Client: The target is an antitoxin from Actinomycetes, and the sequence may be only one domain of it. The binder is a nanobody, and both chains are numbered sequentially from their first residue.
Target: MSRVRIDRQAAKKLGRGMGDRLSAIIDAIAASHGDKSVDEIEAELDRQMAVAGVTGGSWRGTAEAIAAGETVDLRAP
Starting nanobody: EVQLLESGGGLVQPGGSLRLSCAASGRTSEIDIMAWFRQAPGKERELVSEIDTDGNTKYADSVKGRFTISRDNSKNTLYLQMNSLKPEDTAVYYCNAAIKFGDLYLHYWGQGTLVTVSS

Structure prediction before any mutation:
């Protein structure tokens, strides 16, 4: 079950393809790194997001949510 | 979503020229940066050139003076004029478009067009 919730405005701006890609990456890292430190989760997010064509910004908040076992919220900026 | 479609690749002799085109469709008004990347067999994908909405350009050292990137915003089309081609330029050339989403850049890629420089 996905741990990612994408708000309506974010979904429109991202588009379905990119929204699905981000959700899949976050869910995969939550499954593989959920018991790691926030630093380790953030580093893996940085790596996989860059491979998927997402650069810049910060994934720290997402890493914290993953480590805490919480839902990841993707909001429009 | 942005869809990118490259064209203009082919077989050319050393010293020859090719012009690549990339047609963008979808959410094209939000594109911030467009770029050409290339990937030679057995190598990692590398930046060839990029251009922003103001027309500022950057080039890899290996192509400076030989390649010219340009962008027609009214047609949402990216071009790469490749002159004085060398066998080392042989690669699949990919069009890339980047959209800002807050502090993030979202990159969209075309399928690529093959350029072969061979005698």
């Amino acid at each position: 079950m996905s741990r990612v919730r994408i708000d309506r405005q974010a979904a429109k701006k991202l588009g379905r393809g990119m929204g699905d890609r981000l959700s899949a990456i976050i869910d995969a890292i939550a499954a593989s790194h959920g018991d790691k430190s926030v630093d380790e989760i953030e580093a893996e997010l940085d790596r996989q997001m860059a491979v998927a064509g997402v650069t810049g910004g910060s994934w720290r908040g997402t890493a914290e949510a993953i480590a805490a076992g919480e839902t990841v919220d993707l909001r429009a900026p | 979503e942005v869809q990118l479609l490259e064209s203009g690749g082919g077989l050319v002799q050393p010293g020859g020229s090719l012009r690549l085109s990339c047609a963008a469709s979808g959410r094209t008004s939000e594109i911030d940066i467009m770029a050409w990347f290339r990937q030679a067999p057995g190598k990692e994908r590398e930046l060839v050139s990029e251009i922003d909405t103001d027309g500022n350009t950057k080039y890899a050292d290996s192509v400076k003076g030989r390649f010219t990137i340009s962008r027609d915003n009214s047609k949402n089309t990216l071009y790469l004029q490749m002159n004085s081609l060398k066998p080392e330029d042989t690669a699949v050339y990919y069009c890339n478009a980047a959209i800002k989403f807050g502090d993030l850049y979202l990159h969209y890629w075309g399928q690529g067009t093959l350029v072969t420089v061979s005698s």
How does the starting design sit?

Consultant: Mostly through CDR3, its longest loop. In the model, the binder's Phe101 packs against the target's Ala10, Lys13, Leu14 and Pro77, Leu104 against Val54, Gly57 and Trp59, and Leu106 against Leu14, Met18 and Val54. Asp103, Tyr105 and His107 form backbone-to-backbone hydrogen bonds with the target's Gly57, Thr55 and Gly53. His107 also bonds to Thr55, and Tyr108 packs on Met18 while its side chain bonds to Leu14's backbone. Outside CDR3, the side chains of Arg27 in CDR1 and Glu1 in the framework bond to the backbones of Lys13 and Gly17. All of this, poses and verdicts alike, comes from computed structures judged at the interface, not from experiments; whether any design really binds is unknown. A substitution is carried forward only when it is predicted to improve the working design.

Client: Take Phe101 to Ser with Leu104 to Trp, both in CDR3. Gain, loss or neutral for binding?

Consultant: A predicted loss, and a large one. The model finds no reliable placement for the variant. Phe101 and Leu104 both bury greasy surface, and small, polar Ser probably cannot replace a phenyl ring. Whether Trp104 also hurts can't be separated here.

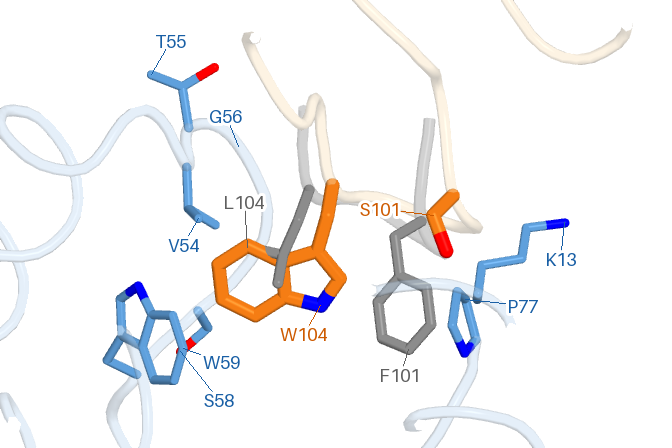
Phe101 to Ser and Leu104 to Trp near the target's Lys13, Val54, Trp59 and Pro77, with the old side chains gray, the new ones orange and the target's residues blue. In every panel, a dashed line is a polar contact in that particular model; the text goes by what most predictions agree on, which may be fewer bonds.

Client: Phe101 to Arg, alone. I need something at least as good as the working design. Does it clear that bar?

Consultant: No, it is predicted to fall far short, again without a trustworthy pose. This time position 101 is the only change. Phe101 sits on Leu14, Pro77 and Lys13 of the target; a charged Arg likely suits the greasy part poorly and meets like charge at Lys13.

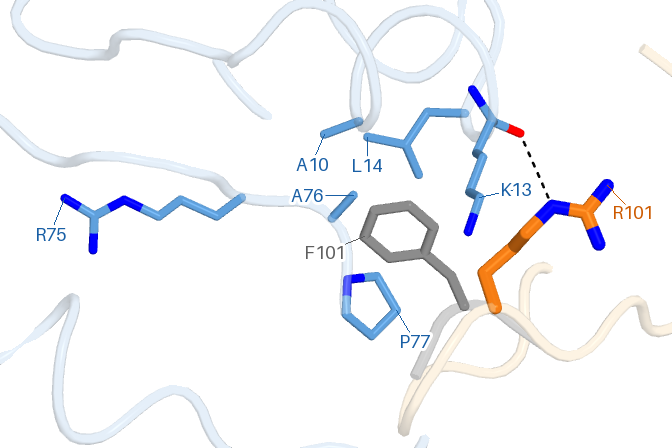
Phe101 to Arg beside the target's Ala10, Lys13, Leu14 and Pro77.

Client: Leu106 to Arg, further along CDR3. Upgrade or downgrade?

Consultant: A steep downgrade, by prediction, and the pose is lost. Leu106 rests on the target's Leu14, Met18 and Val54, all hydrophobic. Placing a charge there probably costs more than any new contact could repay.

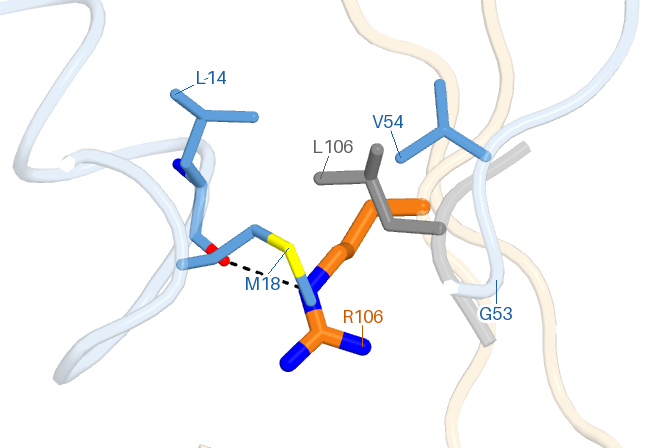
Leu106 to Arg beside the target's Leu14, Met18, Gly53 and Val54.

Client: Asp103 to Phe together with His107 to Ala. Does the pair strengthen the hold on the target?

Consultant: No, predicted binding gets much weaker, with no dependable pose. Asp103 touches Gly57 only through its backbone, whereas His107 also packs on Gly53 and Thr55 and bonds to Thr55. Ala cannot make a side-chain hydrogen bond, which may contribute, but the two changes can't be told apart.

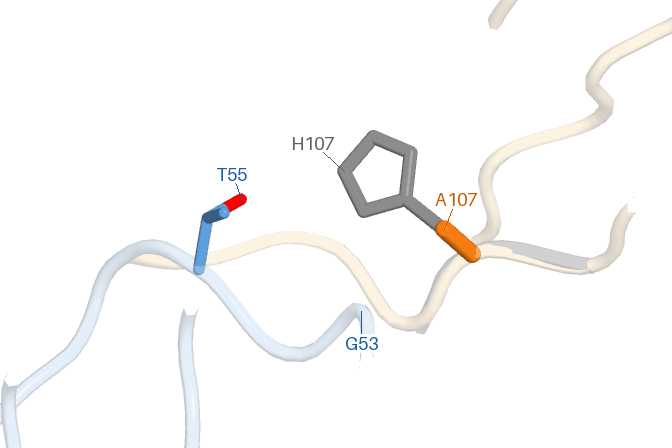
His107 to Ala, laid onto the earlier design's pose, near the target's Gly53 and Thr55.

Client: Leu104 to Asp with Tyr108 to Ala. Gain, loss or neutral?

Consultant: Loss, and the model expects a large one; no settled pose emerges. Leu104 covers the target's Val54, Gly57 and Trp59, a poor setting for a negative charge. Ala108 would also give up Tyr108's ring and hydroxyl, so the blame may be shared.

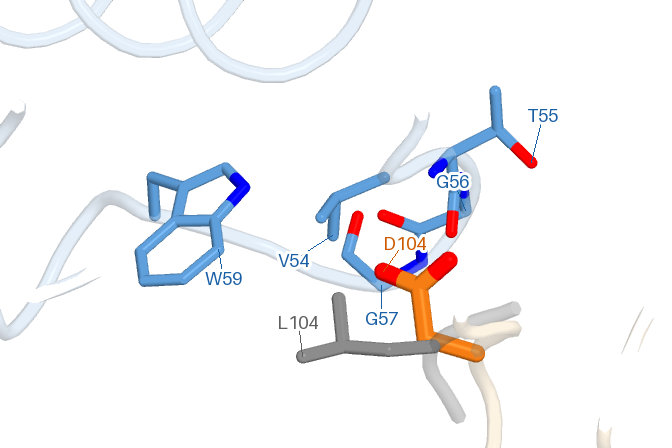
Leu104 to Asp, laid onto the earlier design's pose, near the target's Val54, Gly57 and Trp59.

Client: Leu106 to Gly. Does that variant match the working design?

Consultant: No, it is predicted to fall plainly short, though it does keep a pose. Gly106 has only slight contact with the target's Met18 and Gly53, where Leu106 had packed on Leu14, Met18 and Val54. Elsewhere the binder's Asp32 gains a salt bridge with Lys13, and Arg27 and Ile99 gain packing. Those additions evidently don't make up for the missing greasy side chain.

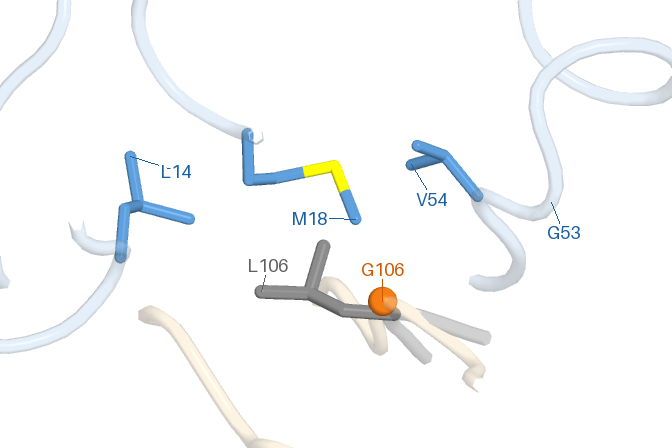
Leu106 to Gly beside the target's Leu14, Met18, Gly53 and Val54.

Client: Glu30 to Tyr in CDR1, with Tyr105 to Asn in CDR3. Upgrade or downgrade?

Consultant: An upgrade, according to the prediction, and both substitutions enter the working design. Glu30 had no steady contact; Tyr30 lightly meets the target's Lys12. Asn105 keeps the backbone pairing with Thr55. Some contacts with Leu14 disappear, from Leu106 and Tyr108, so the contacts only partly explain the gain, and neither substitution can claim it alone.

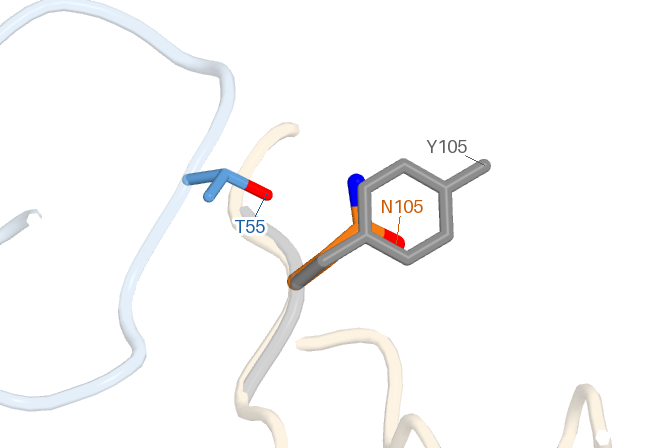
Tyr105 to Asn beside the target's Thr55.

Client: From that new working design, Asp103 to Met. Does it strengthen binding?

Consultant: No, predicted binding stays roughly where it was, so Asp103 remains. The hydrogen bond to the target's Gly57 runs backbone to backbone and survives the exchange. That is probably why the side chain matters little here.

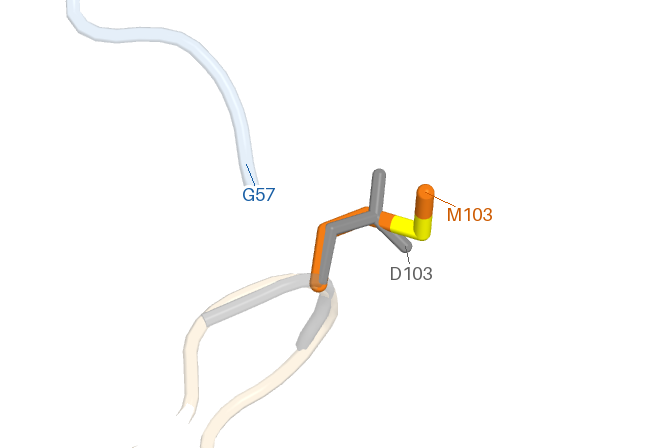
Asp103 to Met beside the target's Gly57.

Client: Tyr30 to Leu with Asp103 to Leu. Gain, loss or neutral?

Consultant: A plain loss in the prediction. Leu103 keeps the backbone bond to Gly57, and Leu30 merely shifts its light contact from Lys12 to Lys13. Glu1 gains packing on Gly17, while Phe101 loses Ala76. These small changes don't clearly account for the result, nor show which Leu is responsible.

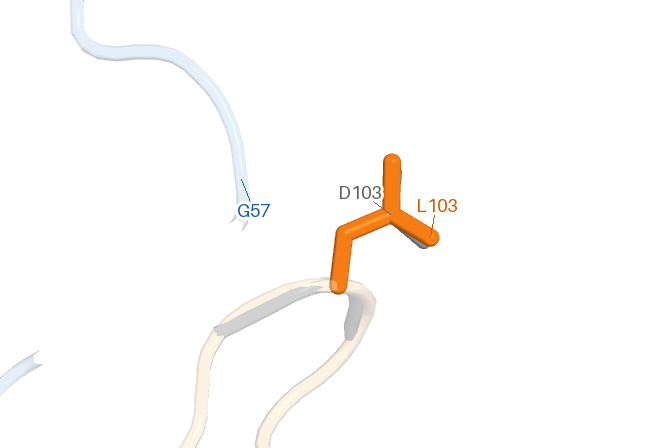
Asp103 to Leu beside the target's Gly57.

Client: Tyr30 to Arg with Tyr108 to Arg. Does this variant hold level with the working design?

Consultant: No, it is expected to fall far behind, and the pose dissolves. Position 30 lies near the target's Lys12, and Tyr108 packs on Met18. New positive charge suits neither a lysine nor a greasy methionine, though the pair can't be untangled.

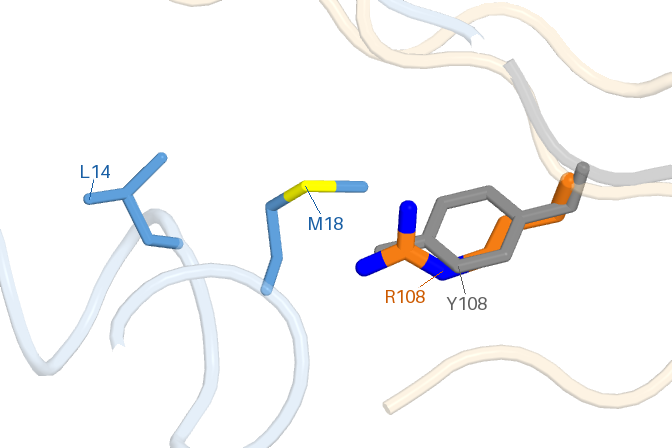
Tyr108 to Arg beside the target's Leu14 and Met18.

Client: Leu104 to Asn with Leu106 to Trp. Upgrade or downgrade?

Consultant: A large downgrade, as modelled, with no convincing pose. Asn104 puts a polar group where Leu104 packs on Val54, Gly57 and Trp59. Trp106 stays hydrophobic but is much bulkier than Leu, and may not fit against Met18 and Val54. Either could be at fault.

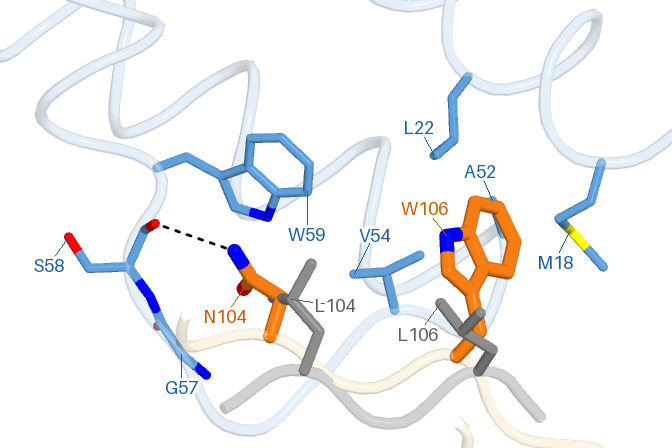
Leu104 to Asn and Leu106 to Trp near the target's Met18, Val54, Gly57 and Trp59.

Client: Tyr30 to Ile with Leu106 to Ala. Does the hold improve?

Consultant: No, it is predicted to weaken greatly, and no firm pose remains. Ala106 is hydrophobic but short, so it probably covers less of Met18 and Val54 than Leu does. Ile30 also removes an aromatic ring near Lys12, so the share of each is open.

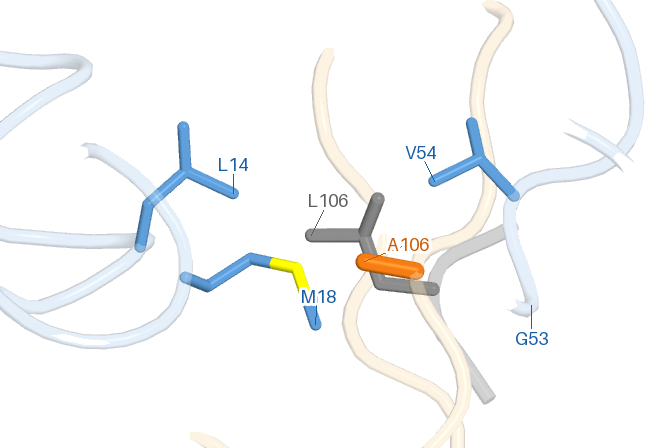
Leu106 to Ala beside the target's Leu14, Met18, Gly53 and Val54.

Client: Arg27 to Lys in CDR1, with Phe101 to Ile. Gain, loss or neutral?

Consultant: Loss, again a large one by prediction, with the placement uncertain. Both exchanges look conservative: charge is kept at 27 and greasiness at 101. But Arg27's side chain bonds to the backbones of Lys12 and Lys13, and Phe101 spans Ala10 to Pro77. Lys offers fewer hydrogen-bonding groups and Ile no ring; which matters more is unresolved.

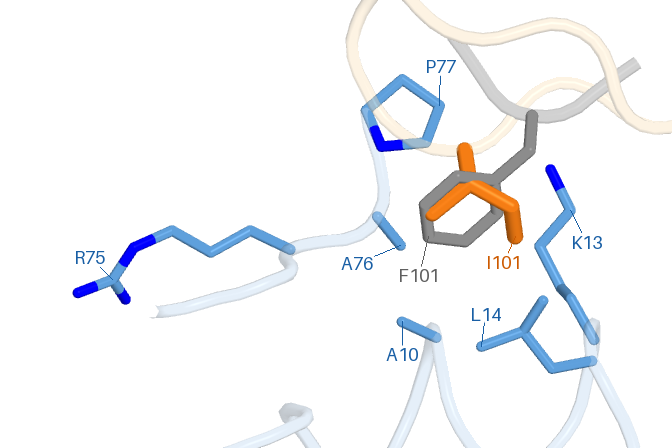
Phe101 to Ile beside the target's Ala10, Lys13, Leu14 and Pro77.

Client: His107 to Asn, alone. Does it clear the bar?

Consultant: Yes, it is predicted to surpass the working design, and Asn107 is carried forward. The backbone pairing with Gly53 and the bond to Thr55 both stay. Asn's side chain adds a hydrogen bond to Gly53's backbone, at the price of packing on Thr55. Leu106 also regains Leu14. A small side chain rich in hydrogen-bonding groups seems to suit this polar spot.

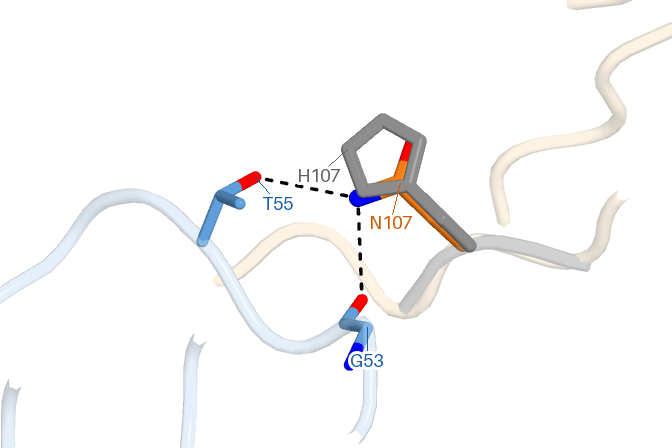
His107 to Asn beside the target's Gly53 and Thr55.

Client: Lys100 to Asp, in CDR3. Upgrade or downgrade?

Consultant: A downgrade, plainly, in the prediction. That is surprising on charge alone, since Lys100 lies near the target's Lys13. Asp100's backbone even gains a hydrogen bond to Lys13, but Ile99 stops packing there. The contacts don't fully explain the loss.

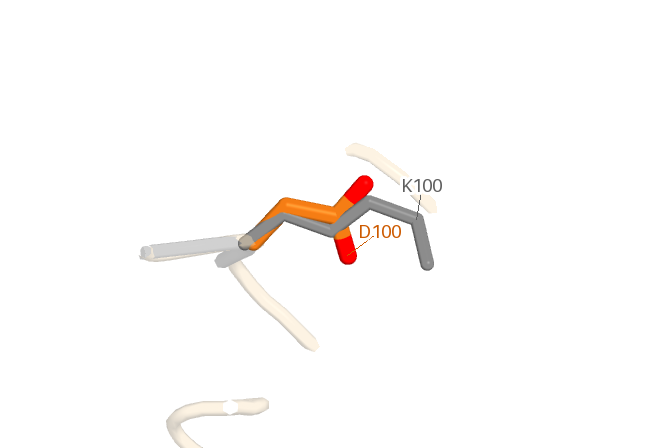
Lys100 to Asp, with no target residue close enough to be drawn.

Client: Ile99 to Lys with Leu106 to Trp. Does that tighten the grip?

Consultant: No, the computed grip is far weaker, and the pose can't be trusted. Ile99 packs on the target's Lys13, where a second lysine would bring like charges together. Trp106 again brings extra bulk to the Leu14, Met18 and Val54 patch. The two effects remain mixed.

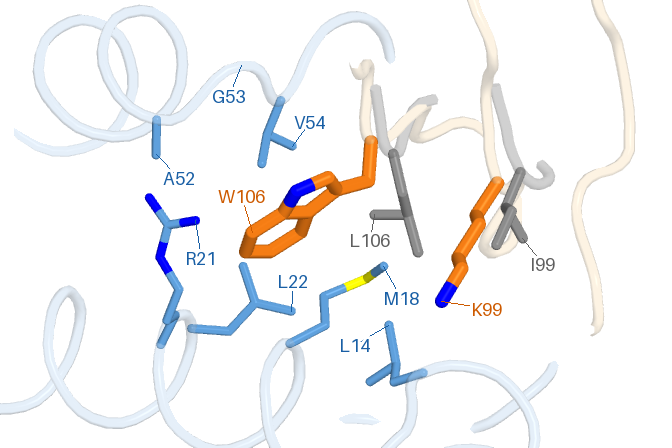
Ile99 to Lys and Leu106 to Trp near the target's Leu14, Met18, Leu22 and Val54.

Client: Lys100 to Ala with Leu104 to Phe. Gain, loss or neutral?

Consultant: A predicted gain, and both substitutions join the working design. Phe104 still packs on Val54, Gly57 and Trp59, and now reaches Gly56 and Ser58 too; a larger, still greasy side chain plausibly covers more surface. Ala100's backbone bonds to Lys13, as Asp100's did in a weaker variant, so that bond alone is no guarantee. Tyr30 now packs on Lys12, and Phe101 shifts from Ala10 towards Leu22 and Val54. The credit belongs to the pair.

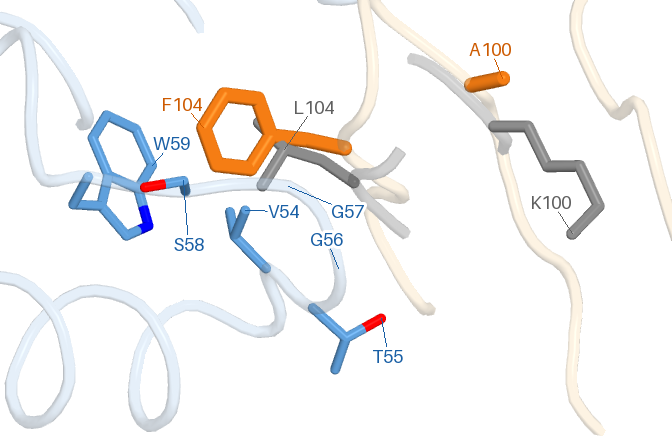
Leu104 to Phe and Lys100 to Ala near the target's Val54, Gly56, Gly57, Ser58 and Trp59.

Client: Tyr30 to Trp with Leu106 to Ser. Is it at least as good?

Consultant: No, it is predicted to be far worse, with no stable pose. Trp30 keeps an aromatic group by Lys12 and Lys13, but Ser106 puts a small polar one against Met18. The latter looks the likelier problem, given the other results at 106, though this variant alone doesn't prove it.

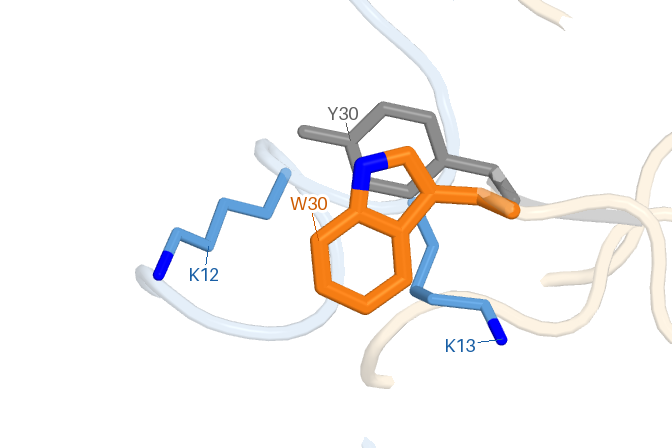
Tyr30 to Trp, laid onto the earlier design's pose, near the target's Lys12 and Lys13.

Client: Asp32 to Leu in CDR1, with Asp103 to Leu. Upgrade or downgrade?

Consultant: A large downgrade, by prediction. Leu32 has no steady contact, so Asp32's salt bridge with the target's Lys13 is gone, and an uncharged side chain cannot restore it. Arg27 also loses its bond to Lys13's backbone, and Ile99 its packing there. Leu103 keeps the backbone bond to Gly57, so the lost charge pair is the likelier cause, though not an isolated one.

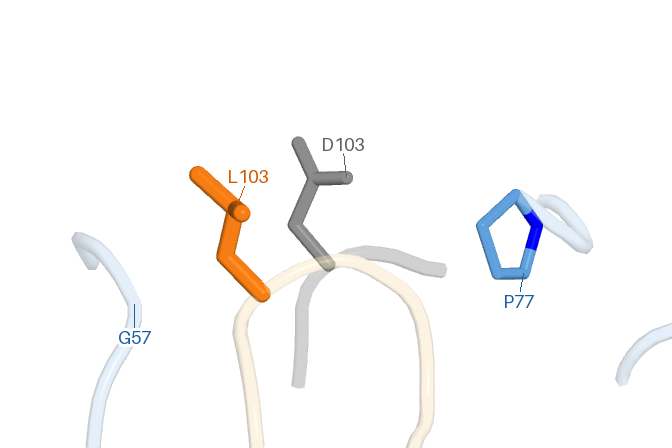
Asp103 to Leu near the target's Gly57 and Pro77.

Client: That is the last variant. Which design stands as the best?

Consultant: The working design with Tyr30, Ala100, Phe104, Asn105 and Asn107. It is predicted to be far better than the starting nanobody, with a confidently modelled interface.
Final design: EVQLLESGGGLVQPGGSLRLSCAASGRTSYIDIMAWFRQAPGKERELVSEIDTDGNTKYADSVKGRFTISRDNSKNTLYLQMNSLKPEDTAVYYCNAAIAFGDFNLNYWGQGTLVTVSS

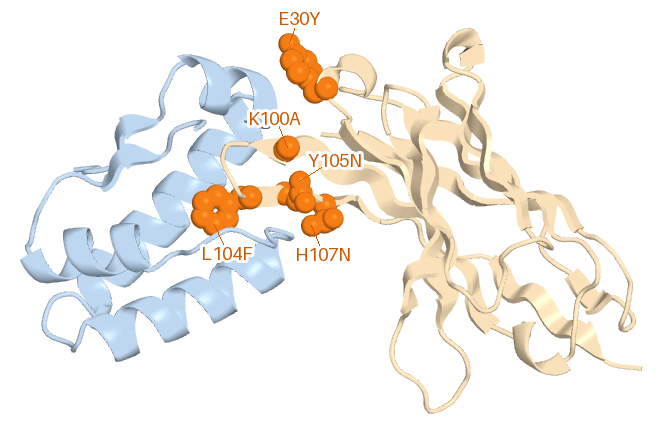
The whole final complex, with the target pale blue, the binder pale orange and the side chains that differ from the start as orange spheres.

Client: What, then, does this target want from a binder?

Consultant: The predictions favor a greasy CDR3 flanked by polar and charged contacts. Position 101 favors Phe: Arg fails alone, and Ser and Ile fail in company. Position 106 favors Leu, against Leu14, Met18 and Val54; Arg and Gly lose on their own, and Ala, Ser and Trp lose within pairs. Position 104 wants a hydrophobic side chain over Val54 and Trp59. Phe does well there alongside Ala100, while Asp and Asn appear only in failing pairs, as does Trp.

At 107, Asn is the clearest single improvement, bonding to Gly53 and Thr55. Asn105 and Asp103 hold on through their backbones; at 103, Met is neutral, so the side chain there seems to have some freedom. Around the target's Lys12 and Lys13, the predictions favor keeping Arg27, Tyr30, Asp32 and Ile99, though each was altered only in combination. At 100, Ala is in a winning pair, while Asp loses alone.

What to avoid is charge or polarity in the greasy patch, too little or too much bulk at 106, and added positive charge facing the target's lysines.